A nanobody against coiled-coil-helix-coiled-coil-helix domain-containing protein 7

The target was coiled-coil-helix-coiled-coil-helix domain-containing protein 7 from Polyphaga, possibly just one domain of it. The site was mostly helical, with aromatic and aliphatic side chains set among lysines and glutamines.

Target sequence: MKNKDAETLNPCLKEQEQTYKCFHENNFDKDACQLHIENYKTCKAFWNSVRSDRRRKGIYPLLPPVEEREHIKKEYLQAK

Starting nanobody sequence: EVQLVESGGGLVQAGGSLRLSCVASGIGANLDFMAWYRQPPGNERDWVATILGLSTYYADSVKGRFTVSRDNAKNTLYLQMNSLEPEDTATYYCWDGFKDIWGQGTLVTVSS

Here is the predicted structure of the unmutated complex.
């Protein structure tokens, strides 16, 4: 079940959904979906690094609100 | 490296229940993307259930009877199997979707 709370808690919800959609469309053949799996993994790694940086700086909430995520993503990707 | 070890299989009567465990060990163990597959005797390995982030997904044949879950403190993935049928007889494998590794499997036999 997907709802507003799921998106709030999971900054990689779209990547997760694309991964499952690929599995569903490919008879759950994991080899067919490696690109989606890597995309989801990269997304999770990115936001975990954002959480860690914000914890170090004392910025809360650790996971930015949904509406700020695109801006914050751009800042982190442009910062070296 | 990460290793997966399944346990909890055995012989059970139809209508019964079993709980399978998959313990992930090693540096970098992570249970965010895990799945259960099963291989019936003489057949191909079939998907059973997936846990992906906070979401769970099930094959139609097991929906309502099986529940996948994890305990991150114990690095353990579970499969609770209720209302077992002879058609559920198979070797059950856990799979780590990020690392693309499999456990050795645990045999479940459901008898009449």
């Amino acid at each position: 079940m997907k709802n507003k709370d799921a998106e709030t808690l999971n900054p990689c919800l779209k990547e997760q959904e694309q991964t499952y959609k690929c599995f569903h469309e490919n008879n759950f053949d994991k080899d067919a979906c490696q690109l989606h799996i890597e995309n989801y993994k990269t997304c999770k790694a990115f936001w975990n690094s954002v959480r860690s940086d914000r914890r170090r700086k004392g910025i809360y909430p650790l996971l930015p609100p949904v509406e700020e995520r695109e801006h914050i993503k751009k800042e982190y990707l442009q910062a070296k | 490296e990460v290793q997966l070890v399944e346990s909890g299989g055995g012989l059970v009567q139809a209508g019964g229940s079993l709980r399978l465990s998959c313990v992930a060990s090693g540096i970098g163990a992570n249970l965010d993307f895990m799945a259960w597959y099963r291989q019936p005797p003489g057949n191909e390995r079939d998907w059973v259930a997936t846990i992906l982030g906070l979401s769970t997904y099930y094959a139609d044949s097991v929906k309502g009877r099986f529940t996948v879950s994890r305990d991150n403190a114990k690095n353990t993935l579970y499969l609770q199997m209720n209302s077992l049928e002879p058609e559920d007889t198979a070797t059950y494998y856990c799979w780590d979707g990020f690392k693309d590794i499999w456990g050795q499997g645990t045999l479940v036999t459901v008898s009449s």

Residues are numbered sequentially along each chain, not by an antibody scheme. All structures and outcomes here were computed, and none was measured in an assay.

At the start, the binder's CDR1 placed F33 against target T19, F23 and I37, while its D32 hydrogen-bonded to target Y40 and formed a salt bridge with K44. In CDR2, L52 and S55 hydrogen-bonded to target Q16, and Y57 rested on target Y20. In CDR3, W95 covered target F23 and K30, F98 lay along target I37, Y40 and K41, and D100 paired with target K30. The binder's framework residues Y37 and W47 met the target loop at F28. Each round mutated the baseline, the best design so far, and was compared with it.

1. Y to M at position 57 was computed to be unfavorable. This CDR2 tyrosine had rested on target Y20, and with methionine the complex could not be modelled confidently. Giving up a contact between two rings may have been costly in this setting, but there were no reliable new contacts to confirm that.

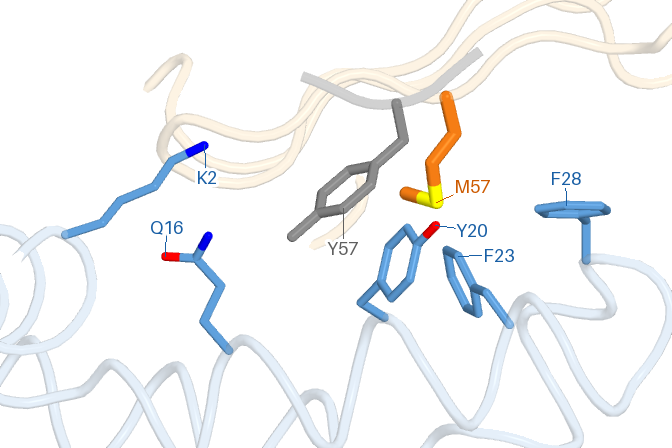
Y to M at binder position 57 near target Q16, Y20, F23 and F28, with the old side chain gray, the new one orange and target residues blue. These views use one predicted model apiece and draw its polar contacts as dashes; a bond that most other predictions lack is treated as absent in the text.

2. S to Q at position 55, in CDR2, came out neutral in the calculation. The serine's hydrogen bond to target Q16 gave way to a glancing contact, suggesting that this bond contributed little. The starting design remained the baseline.

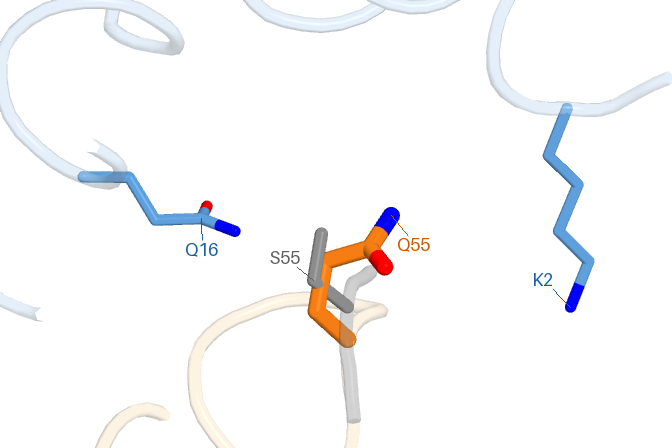
S to Q at binder position 55, with target K2 and Q16.

3. D to Y at position 32, together with Y to A at position 57, was computed to be strongly unfavorable. No reliable pose emerged. Tyrosine could not replace the aspartate's salt bridge to target K44, and alanine had little to offer target Y20, so either mutation could have been responsible.

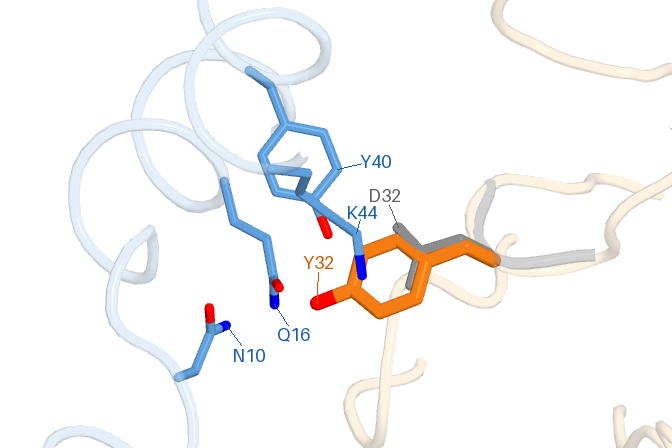
D to Y at binder position 32, laid onto the earlier design's pose, with target N10, Q16, Y40 and K44.

4. L to R at position 52 made no appreciable computed difference, and the baseline stood. Leucine had contacted target Q16, T19 and Y40, whereas arginine lay against Y20 in a shifted pose. The binder lost D32's bonds to target Y40 and K44 and F33's contact with target T19, but gained contacts with target H24, F28 and K30. The gains apparently offset the losses.

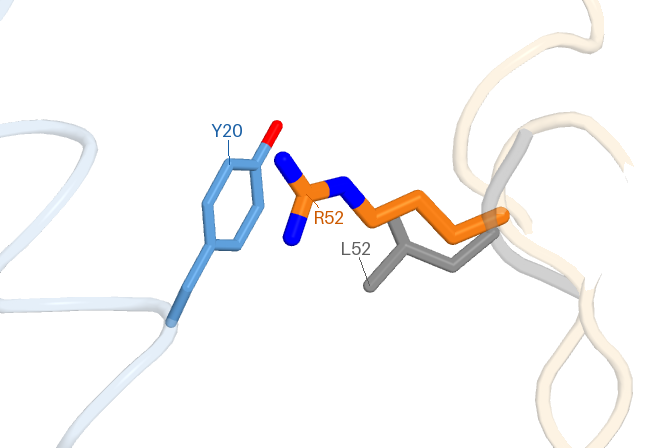
L to R at binder position 52 beside target Y20, with the old binder laid onto the new pose.

5. Combining S to E at position 55 with F to I at position 98 was computed to be unfavorable. The binder's placement became uncertain. Glutamate put a charge where serine had bonded to target Q16, and isoleucine removed the flat CDR3 ring lying along target I37, Y40 and K41. The two effects could not be separated.

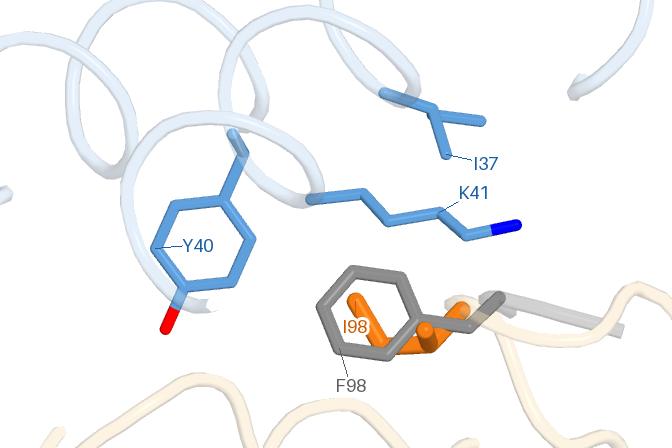
F to I at binder position 98, with target I37, Y40 and K41.

6. G to S at position 53 and Y to F at position 57 were, as a pair, computed to be unfavorable. The CDR2 glycine had only brushed target Q16 and Y40, and phenylalanine retained a ring that could have met target Y20. Yet no convincing complex was predicted, and the old contacts did not reveal why.

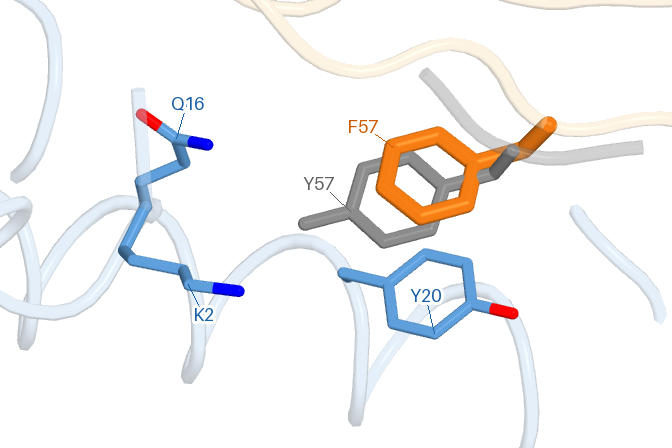
Y to F at binder position 57, with target K2, Q16 and Y20.

7. For S to Y at position 55, the computed effect was unfavorable. The small side chain that had bonded to target Q16 became a large ring, and the pose was no longer dependable. Since glutamine had been tolerated, rigid bulk seemed a likelier problem than the missing hydrogen bond.

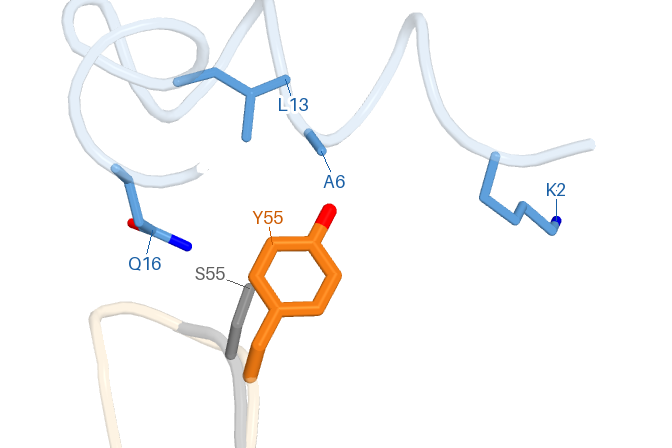
S to Y at binder position 55, with target K2, A6, L13 and Q16.

8. N to S at position 30, along with F to L at position 33, was computed to be favorable, and this CDR1 double mutant became the baseline. Binder position 30 made no consistent target contact in either form. Leucine kept the phenylalanine's hydrophobic contacts with target F23 and I37 but let go of T19. Binder L52 now reached target Y20 and binder Y57 reached target F28, while the hydrogen bonds from binder D32 and S55 disappeared. The smaller leucine may have let CDR2 settle against the target's rings, although neither mutation was tested alone.

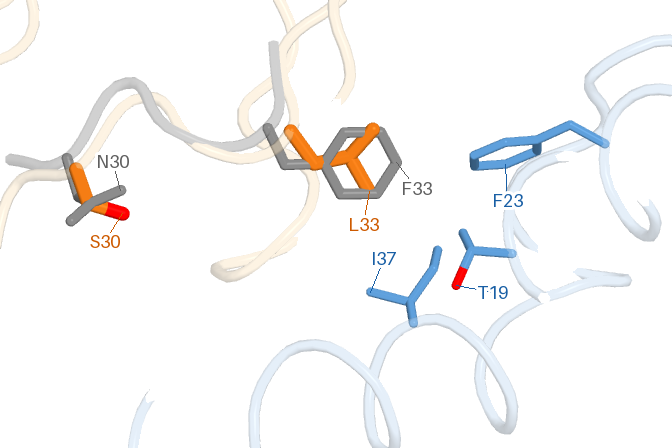
F to L at binder position 33 and N to S at position 30, with target T19, F23 and I37.

9. L to Q at position 54 was computed to be neutral and was not kept. Both side chains merely grazed target Q16, so this CDR2 position seemed too peripheral for its polarity to matter much.

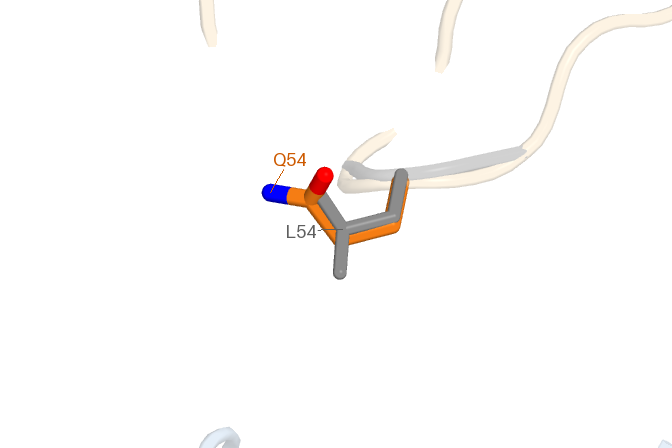
L to Q at binder position 54, with no target residue close enough to be drawn.

10. With G to N at position 97, the computed outcome was strongly unfavorable. This CDR3 glycine had made only slight contact with target I37, and the asparagine variant could not be placed with confidence. There may have been no room for a side chain, or the loop may have needed glycine's backbone freedom.

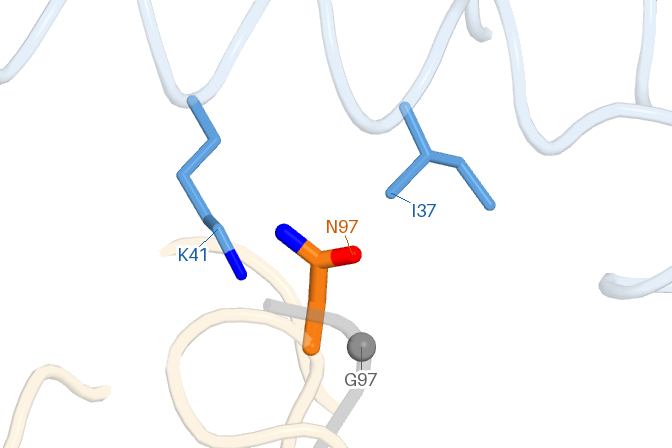
G to N at binder position 97, with target I37 and K41.

11. L to V at position 33 plus D to N at position 100 was computed to be unfavorable. Valine still touched target F23 but exchanged I37 for Y40, while binder F98 picked up I37. Asparagine removed a possible repulsion from target D31 but gave up the salt bridge to target K30, and binder K99 came near the similarly charged target K41. Poorer charge pairing was a plausible cause, though the shorter valine could also have contributed.

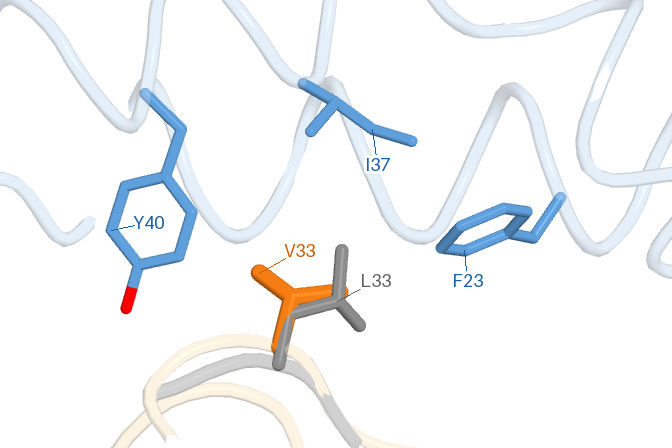
L to V at binder position 33, with target F23, I37 and Y40.

12. Pairing D to Y at position 32 with Y to M at position 57 gave a strongly unfavorable computed result. The aspartate had formed a salt bridge with target K44, and the original tyrosine had spanned target Y20 and F28. As in round 3, removing that acid coincided with an unresolved pose, but again a second mutation clouded the reading.

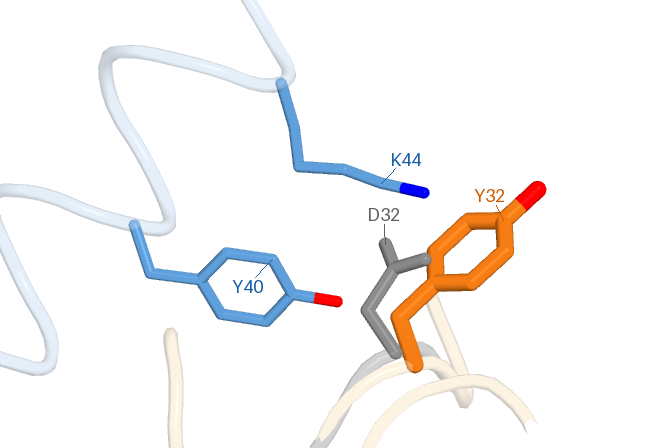
D to Y at binder position 32, laid onto the earlier design's pose, with target Y40 and K44.

13. L to G at position 52 was computed to be strongly unfavorable. Leucine had sat among target Q16, T19, Y20 and Y40, with its backbone bonded to Q16, and glycine yielded no trustworthy complex. Given that arginine had been tolerated earlier, the position probably needed a substantial side chain more than leucine in particular.

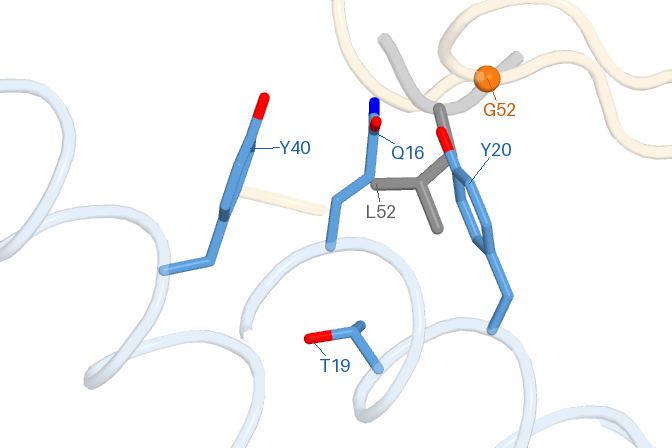
L to G at binder position 52, with target Q16, T19, Y20 and Y40.

14. The computed effect of Y to R at position 57 was unfavorable. Arginine kept the contacts with target Y20 and F28, and the backbones of binder L52 and S55 even gained hydrogen bonds to Y20. The contacts alone did not explain the decline, though burying a charge against this aromatic patch may have carried a cost.

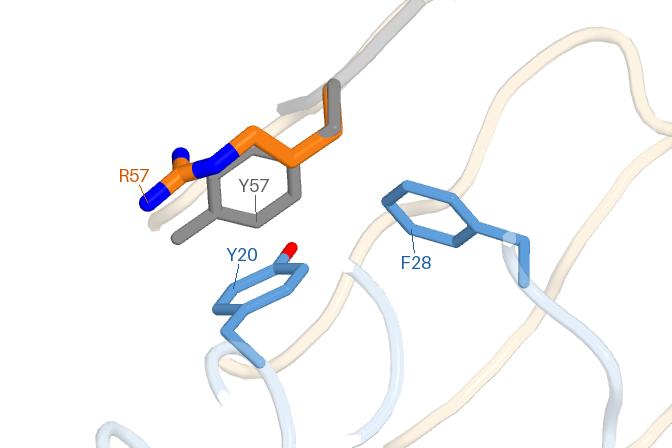
Y to R at binder position 57, with target Y20 and F28.

15. G to I at position 53 was computed to be strongly unfavorable. Where glycine had skimmed target Q16 and Y40, isoleucine reached target K44 and made a backbone hydrogen bond to Q16. The binder moved, however, and its L52 lost its own bond to Q16 and its contacts with T19 and Y20. The added bulk appeared to dislodge a more valuable neighbor.

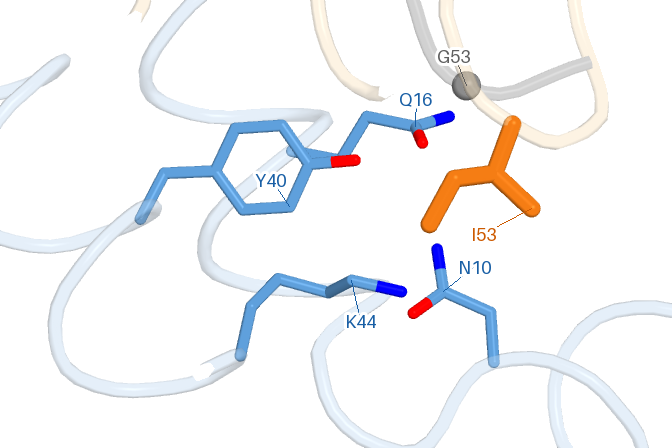
G to I at binder position 53, with target N10, Q16, Y40 and K44.

16. Changing F to H at position 98 was unfavorable in the calculation. Phenylalanine had lain across target Y40, K41 and K44, while histidine retained only K41, including the backbone hydrogen bond. Binder D32 regained its bond to target Y40 but fitted less closely against K44. The smaller, more polar ring probably covered the tyrosine and the lysines' hydrocarbon stems less well.

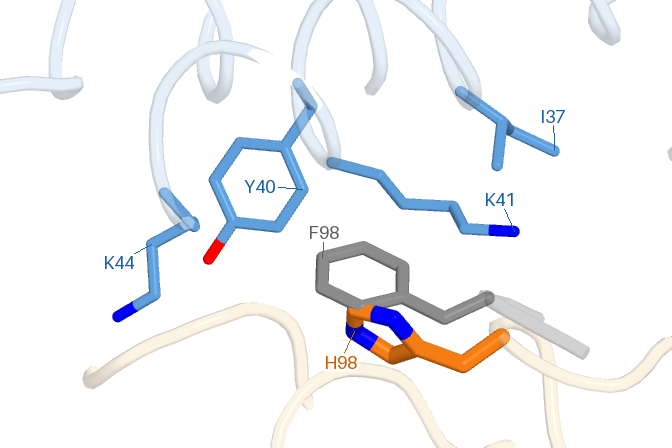
F to H at binder position 98, with target I37, Y40, K41 and K44.

17. Y to W at position 57, made with W to Y at position 95, was computed to be strongly unfavorable. The predicted arrangement was too uncertain to read. One mutation enlarged the ring facing target Y20 and F28, and the other shrank the ring covering target F23, K30 and I37, so either crowding or lost coverage was possible.

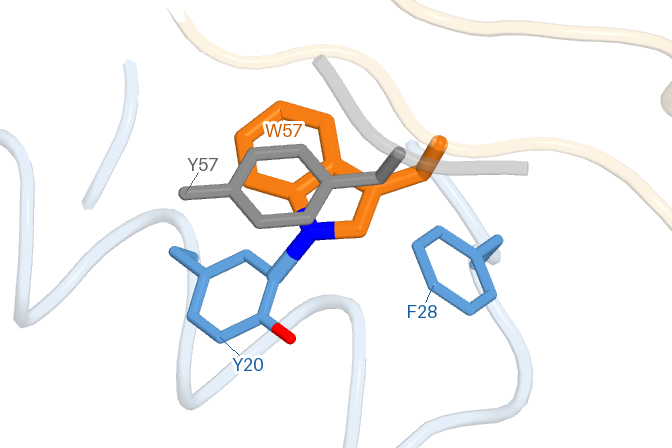
Y to W at binder position 57, with target Y20 and F28.

18. G to L at position 53 also had a computed effect, a strongly unfavorable one. Leucine replaced the glycine beside target Q16 and Y40, and no credible pose remained. Together with the isoleucine result, this suggested little room for a bulky side chain there.

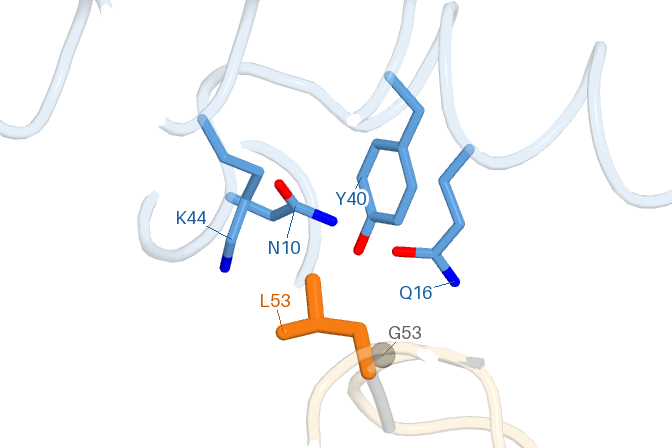
G to L at binder position 53, laid onto the earlier design's pose, with target N10, Q16, Y40 and K44.

19. Y to M at position 57 was computed to be favorable and became the baseline. Methionine kept the tyrosine's contacts with target Y20 and F28 and added F23 and H24. Binder L52 also gained target F23, and binder S55 gained target Y20. These gains apparently outweighed the lost hydrogen bonds from binder Y37 and L52 and the looser fit of D32 against target K44. The same mutation had been unfavorable in round 1, so the flexible, nonpolar chain seemed to suit these rings only after the CDR1 changes. The result also pointed to tyrosine at position 32 as the liability in round 12.

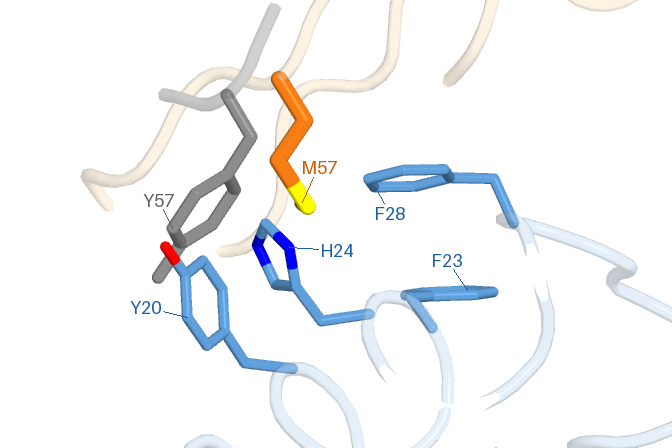
Y to M at binder position 57, with target Y20, F23, H24 and F28.

The best design overall carried N to S at position 30, F to L at position 33 and Y to M at position 57. It was computed to be far more favorable than the start, with moderate confidence in its predicted interface.

Final nanobody sequence: EVQLVESGGGLVQAGGSLRLSCVASGIGASLDLMAWYRQPPGNERDWVATILGLSTMYADSVKGRFTVSRDNAKNTLYLQMNSLEPEDTATYYCWDGFKDIWGQGTLVTVSS

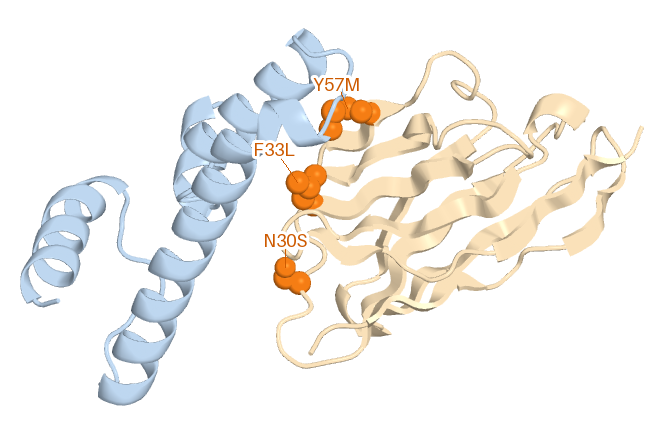
The final complex, with the target pale blue, the binder pale orange and side chains that differ from the start as orange spheres.

For this target, the predictions favored well-fitted nonpolar side chains flanked by acids. Binder L33 met target F23 and I37, L52 sat among target Q16, T19, Y20, F23 and Y40, and M57 filled the patch formed by target Y20, F23, H24 and F28, a benefit seen only alongside S30 and L33. Phenylalanine was preferred at binder position 98, across target Y40, K41 and K44. The binder's tryptophans also stayed, with W47 against target F28, and W95 and W102 against target K30. Binder D32 and D100 kept their salt bridges to target K44 and K30, although the evidence for each came from paired mutations.

The predictions argued against bulk at binder position 53, asparagine in place of G97, glycine at 52, tyrosine at 32 or 55, arginine at 57 and histidine at 98. Glutamine was tolerated at 54 and 55. Overall, they favored close packing on the target's aromatic residues, even at the price of several hydrogen bonds.